Mutating a minibinder against a Leptospira MerR protein

The target was a MerR HTH family regulatory protein from Leptospira.

Target sequence: MLIGEFSRKSKLTREAIRFYEKEGLLVGTRKDNNYREYSEKDIRVVQFIASLKELGFTLPEIKNILDLYNSEQKCKDVQRKLEKNLENIENKLTTLKNVKENLLKSIKECEENPDKKSCNIIAKILL

Starting binder: SVSREEFDRAMDEFFALVERLRRLRRRLRAVEAADGDGGGDDADRLRRAVRRAFRRALRAVARLLVMMPQLN

In silico complex, binder last:
Amino acid sequence: MLIGEFSRKSKLTREAIRFYEKEGLLVGTRKDNNYREYSEKDIRVVQFIASLKELGFTLPEIKNILDLYNSEQKCKDVQRKLEKNLENIENKLTTLKNVKENLLKSIKECEENPDKKSCNIIAKILL
Amino acid sequence: SVSREEFDRAMDEFFALVERLRRLRRRLRAVEAADGDGGGDDADRLRRAVRRAFRRALRAVARLLVMMPQLN
Repeated sequence: MLIGEFSRKSKLTREAIRFYEKEGLLVGTRKDNNYREYSEKDIRVVQFIASLKELGFTLPEIKNILDLYNSEQKCKDVQRKLEKNLENIENKLTTLKNVKENLLKSIKECEENPDKKSCNIIAKILL
Repeated sequence: SVSREEFDRAMDEFFALVERLRRLRRRLRAVEAADGDGGGDDADRLRRAVRRAFRRALRAVARLLVMMPQLN
């Protein structure tokens, strides 16, 4: 499909589509010198990008993930990119775990101190 | 090796997990806005659900990353 139909189906402006191409997030197929064609795979790529943004991935992180999704790559390059992306995921999970642990410490402090007003606020944060 | 069909199913599962996360976040924002003090027991339940949905979605990304080099 051409950029007009792709823009309607993806719910992106033409400017956003061209920005994604410039940043390497979309790889359109060139036809006949002057224009790009987009596939249903490209619709799913846009949906994938939006989903990763919802999870707090940065643009560079999303690009690294998409390099694995969109290209045939040599084994060594794939391993390096996979390790980098897995490290980023581990960092996000560790951050969430550290927040949980700090809040559990605060709950334990509340249980050891009978003045309960601050404890209700802390418990709400931990939920 | 992983078939395109297996990968597409895993991708669809990931999209569904993210859509649940979006829905829970919208519901949490609505509860927090209505209560004025950050929500009470209903908001606390939703915050836990948001955290669980977020972790599940991140694990789904990790699974997709393992599958990508194995695509046929």

Nothing here was measured: the structures and outcomes were all predicted by computation.

1. Were the binder to take on E19→Q, the prediction was essentially no change in binding. Neither side chain at this helix 1 position kept hold of the target, which probably explained why removing the charge mattered little. The starting design remained the incumbent.

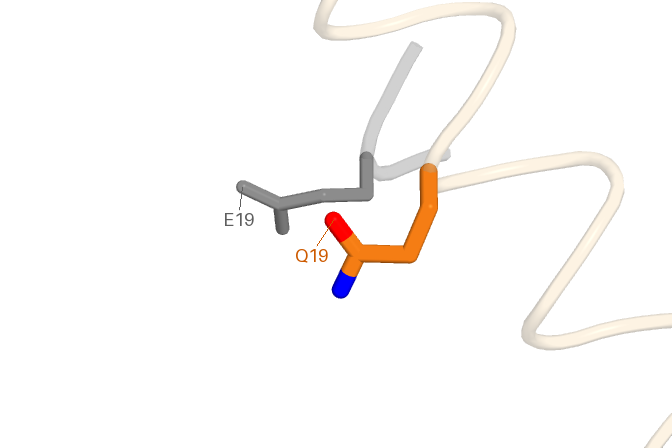
E19→Q, with the old side chain gray and the new one orange; target residues, otherwise blue, were too distant to draw. Throughout, dashed lines are the polar contacts of just the one model drawn; the text counts only contacts that most of the models share.

2. As for F54→W, in helix 2, the binder ended up with about the same predicted affinity. Phenylalanine had rested against target L55. The larger tryptophan kept that contact, hydrogen-bonded to the L55 backbone and reached target K92 and L96. Those additions brought no evident advantage, so F54 stayed.

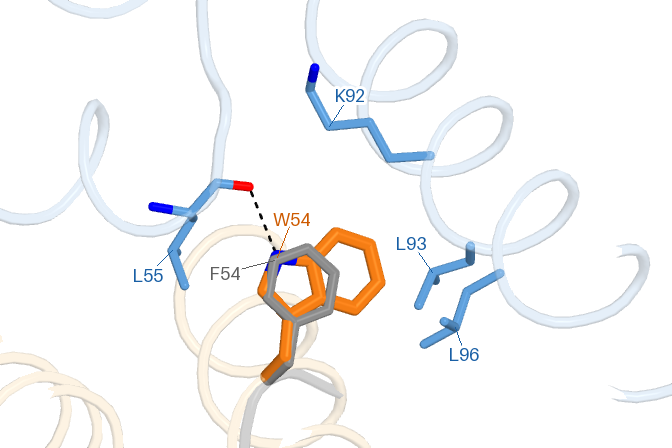
F54→W beside target L55, K92, L93 and L96.

3. The F14→L mutant was expected to bind more avidly than the incumbent. In helix 1, leucine retained the ring's contacts with target F48 and S51 but gave up L55, which binder V18 picked up. Binder D8 also gained a salt bridge to target R44, and binder L65 reached target L86. Perhaps the smaller hydrophobic side chain let its neighbours settle closer. The mutation was carried forward.

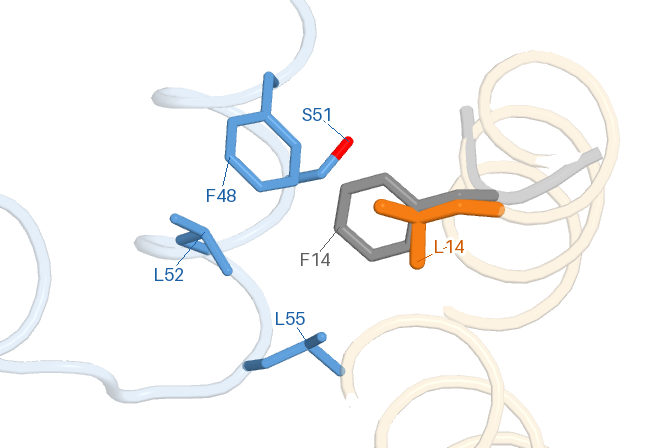
F14→L among target F48, S51, L52 and L55.

4. Next came F15→L + G38→D: predicted to be far looser than the incumbent. In helix 1, F15 had lain against target Q47 and F48, whereas leucine reached only Q47. In the loop, aspartate made firmer contact with target K124 than glycine had. Lost aromatic packing was a plausible cause, but so was lost loop flexibility, and this round could not separate them. Both were dropped.

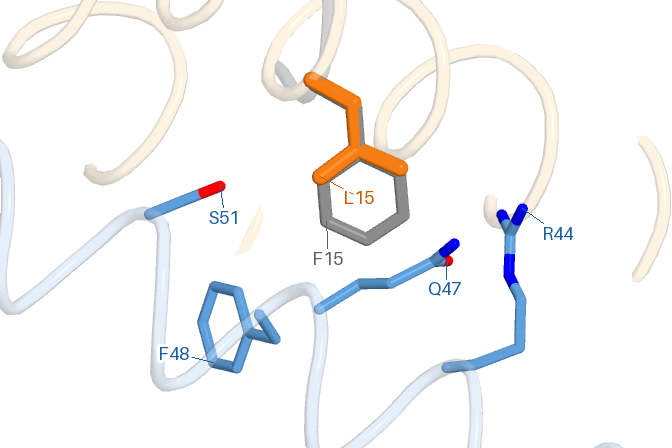
F15→L facing target R44, Q47, F48 and S51.

5. Were the binder to adopt G36→V + L58→Y, the computed result was an improvement in binding. In helix 2, tyrosine preserved leucine's contacts with target L55, F57, K92 and L93, added L96, and hydrogen-bonded to the L55 backbone. The loop valine only grazed target K124, where glycine had made no lasting contact, and binder L71 gained a backbone hydrogen bond to target Q73. Tyrosine looked the likelier contributor, though neither mutation was tried alone. The double mutant became the incumbent.

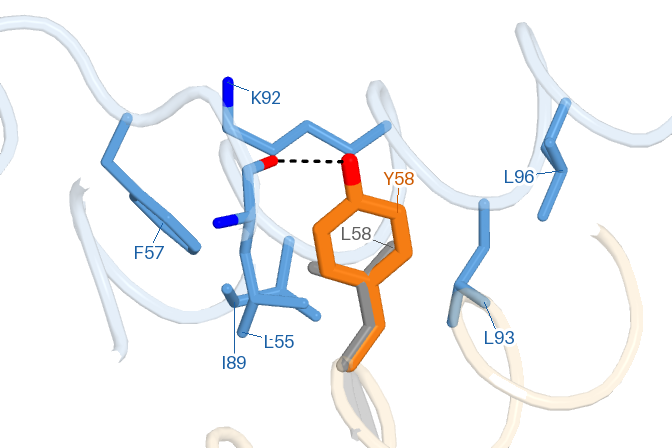
L58→Y among target L55, F57, K92, L93 and L96.

6. As for R25→K + A62→Q, the binder ended up binding worse in the model. In helix 1, lysine kept the salt bridge to target E54 but lost the backbone hydrogen bond that arginine's branched head had also allowed. In helix 2, A62 had brushed target L86 and I89, while glutamine found no stable partner. The binder shifted, and its Y58 lost the hydrogen bond to target L55. Either mutation might have been responsible, and neither was kept.

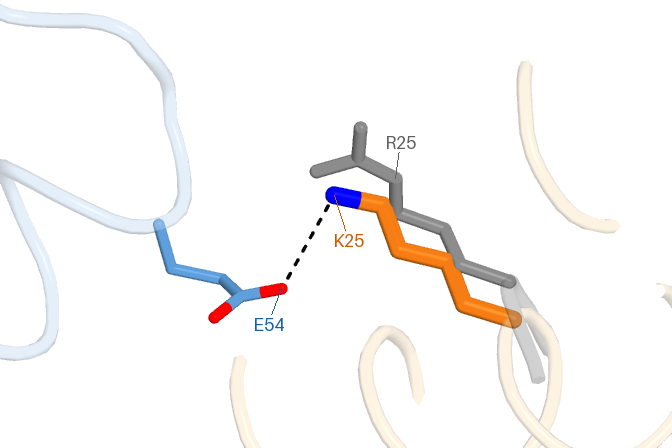
R25→K opposite target E54.

7. The A57→Q mutant was predicted to bind far less avidly than the incumbent. This helix 2 alanine had sat against target L55, probably leaving little room for a longer, polar side chain. The mutant could not be placed reliably on the target, so its contacts were unknown. Alanine stayed.

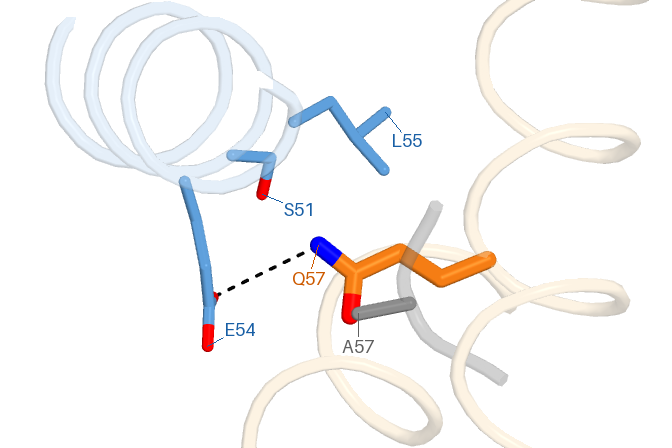
A57→Q near target S51, E54 and L55.

8. Then came L71→I: computationally about level with the incumbent. Both residues at this loop position formed a backbone hydrogen bond to target Q73, an interaction that presumably depended little on side-chain branching. Leucine was retained.

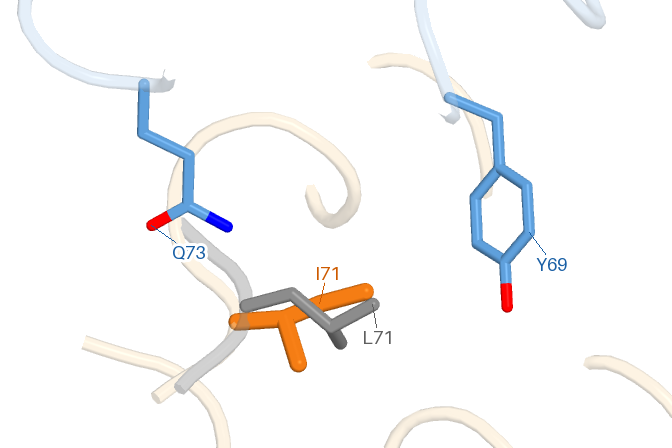
L71→I alongside target Y69 and Q73.

9. Were the binder to take on F7→Y + L21→M, the forecast was a large loss of binding. Both lay in helix 1. Tyrosine met target Y69 as phenylalanine had, and methionine pressed against target E54 and L55, which leucine had only skimmed. However, binder V18 lost target L55, and binder R25 lost its hydrogen bond to the target's E54 backbone. Methionine may have crowded that patch, although the added hydroxyl could not be cleared of blame. The pair was discarded.

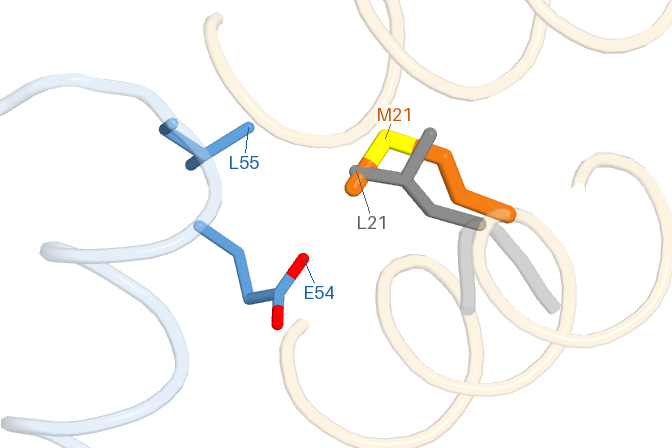
L21→M next to target E54 and L55.

10. As for R47→M + P69→V, both in helix 2, modelled binding ended up much as before. Methionine exchanged arginine's contact with target L127 for L103, I122 and L126. Valine kept proline's contact with target V78 and added target L68 and L82. The contacts did not explain why this broader hydrophobic coverage brought no gain, and the incumbent stood.

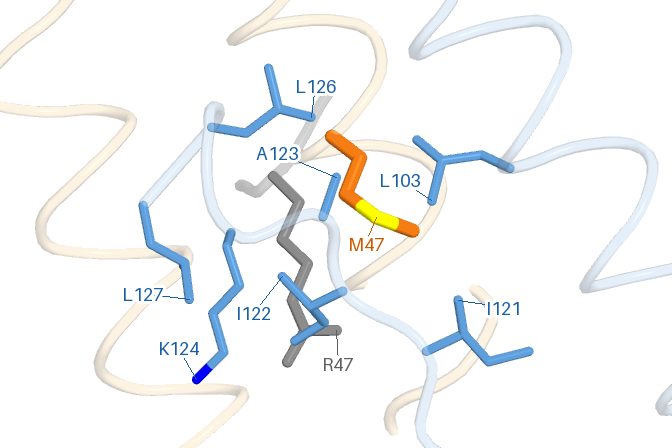
R47→M near target L103, I122, L126 and L127.

11. The R51→N mutant was expected to bind much as the incumbent did. In helix 2, arginine had leaned on target K100, while asparagine hydrogen-bonded to the backbone of target L96. Packing was gained nearby, but binder R25 and L71 lost hydrogen bonds, so the effects may have cancelled. Arginine stayed.

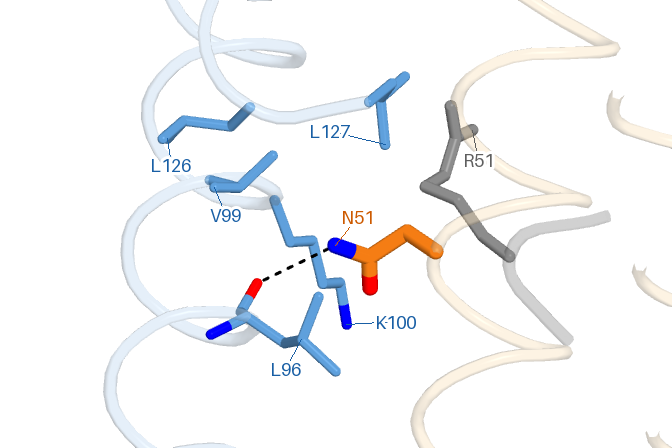
R51→N beside target L96, V99 and K100.

12. On to Q70→K: probably indistinguishable from the incumbent in predicted affinity. At the end of helix 2, glutamine's glancing contact with target Q73 became a backbone hydrogen bond. Elsewhere, binder R4 approached target K41, and repulsion between these positive charges may have offset any benefit. The mutation was left out.

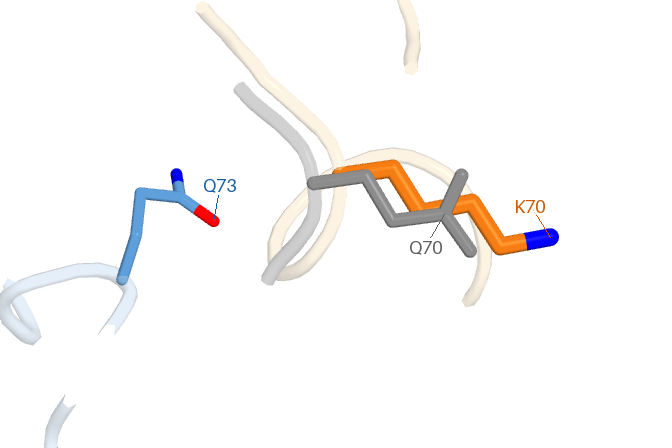
Q70→K with target Q73.

13. Were the binder to adopt Y58→W, the modelled result was a severe loss of binding. Of tyrosine's partners, tryptophan retained only target F57, and the hydrogen bond to target L55 disappeared. Further along helix 2, binder V61 lost target I89. The double ring seemed a poor fit for this site, and tyrosine remained.

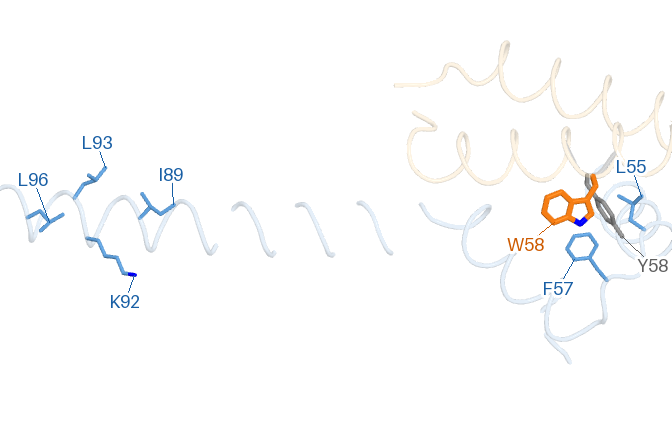
Y58→W with target L55, F57, I89, K92, L93 and L96.

14. As for L65→P, the binder ended up with far weaker predicted binding. Leucine had nestled among target I65, L68, N85, L86 and I89. Proline offers less hydrophobic reach and lacks the backbone NH that helices rely on, so it probably disturbed both the packing and helix 2. No dependable bound arrangement emerged, and the mutation was rejected.

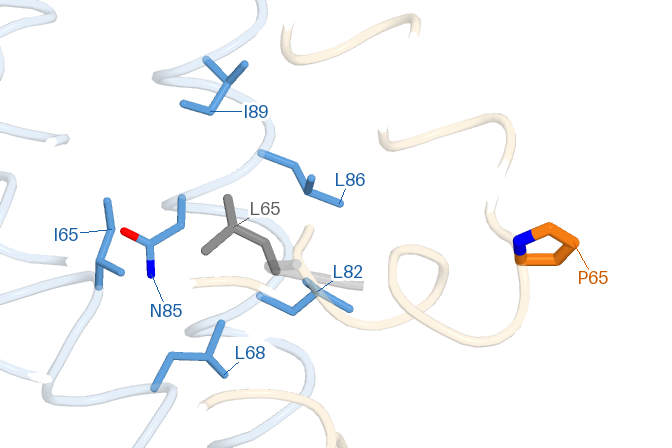
L65→P, laid onto the earlier design's pose, among target I65, L68, N85, L86 and I89.

15. The Y58→F mutant was computed to bind much less avidly than the incumbent. Removing just the hydroxyl abolished the hydrogen bond to target L55 and left the ring touching only target F57. Binder L65 also lost target L68, L86 and I89. Since leucine had packed broadly at position 58 without a hydroxyl, the inference was that a rigid ring needed this anchor to seat properly. Tyrosine was kept.

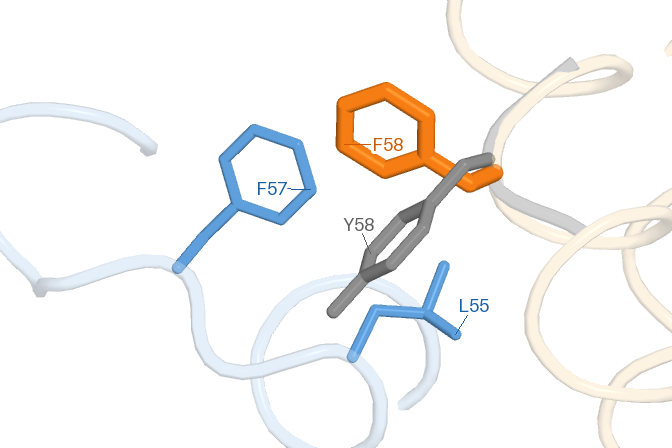
Y58→F by target L55 and F57, with the old binder laid onto the new pose.

16. Next was R55→Q: predicted to be about as tight as the incumbent. Both side chains reached from helix 2 to target L93, suggesting that this contact relied on their aliphatic stems more than on charge. The incumbent was unchanged.

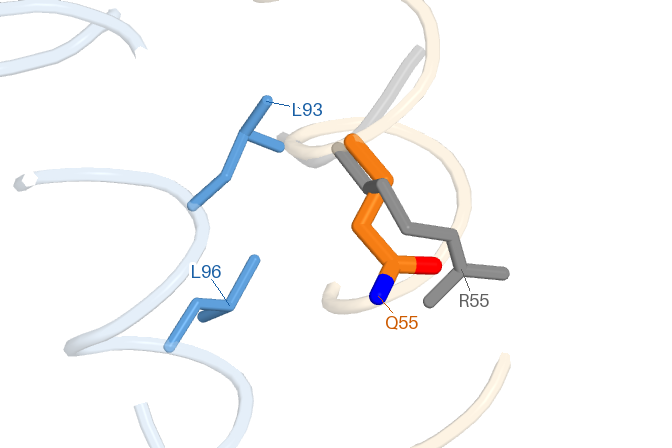
R55→Q alongside target L93 and L96.

17. Were the binder to take on A62→Q + P69→L, the expected result was a loss of binding. In helix 2, glutamine rested on target I89, which alanine had scarcely met, and leucine traded proline's contact with target V78 for L82. Binder Y58 lost both its packing and its hydrogen bond with target L55. That bond had also vanished in round 6, casting suspicion on the shared A62→Q, though it was never tested alone. Neither mutation was adopted.

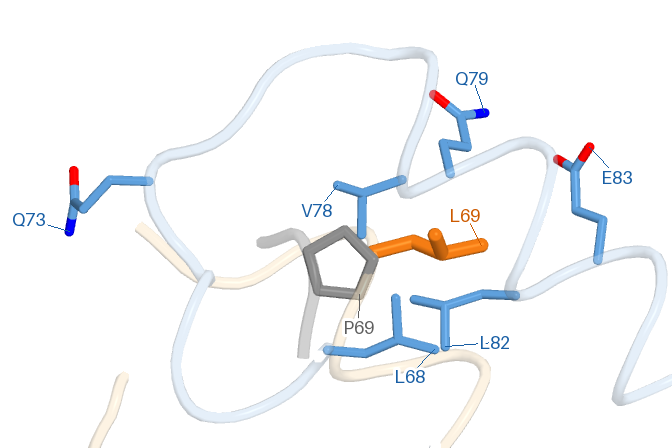
P69→L near target L68, Q73, V78 and L82.

The best design overall carried F14→L + G36→V + L58→Y. It was predicted to bind better than the start, with a confidently modelled interface.

Final binder: SVSREEFDRAMDELFALVERLRRLRRRLRAVEAADVDGGGDDADRLRRAVRRAFRRAYRAVARLLVMMPQLN

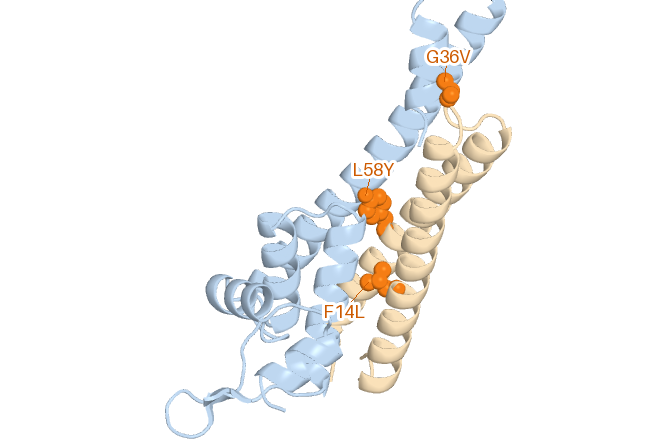
The whole final complex, with the target pale blue, the binder pale orange and side chains that differed from the start as orange spheres.

So what did this target want? The predictions favored a hydrophobic face spanning both binder helices. In helix 1, leucine was preferred to phenylalanine at position 14, joining M11 and F15 against target F48. In helix 2, small A57 met target L55, while V61, L65 and M68 extended the nonpolar surface. The clearest preference was for tyrosine at position 58, combining broad packing with a hydrogen bond to the target's L55 backbone. Charged residues completed the modelled interface: binder D8 and D12 paired with target R44, and binder R22 and R25 with target E54.

The predictions argued against glutamine at binder position 57, phenylalanine or tryptophan at 58, and proline at 65. Less certainly, because the mutations came in pairs, they favored keeping binder F7, F15, L21, R25, G38 and A62. Extra contacts from binder positions 47, 54, 69 and 70 brought no clear gain, and preserving the fit around target L55 appeared to matter more.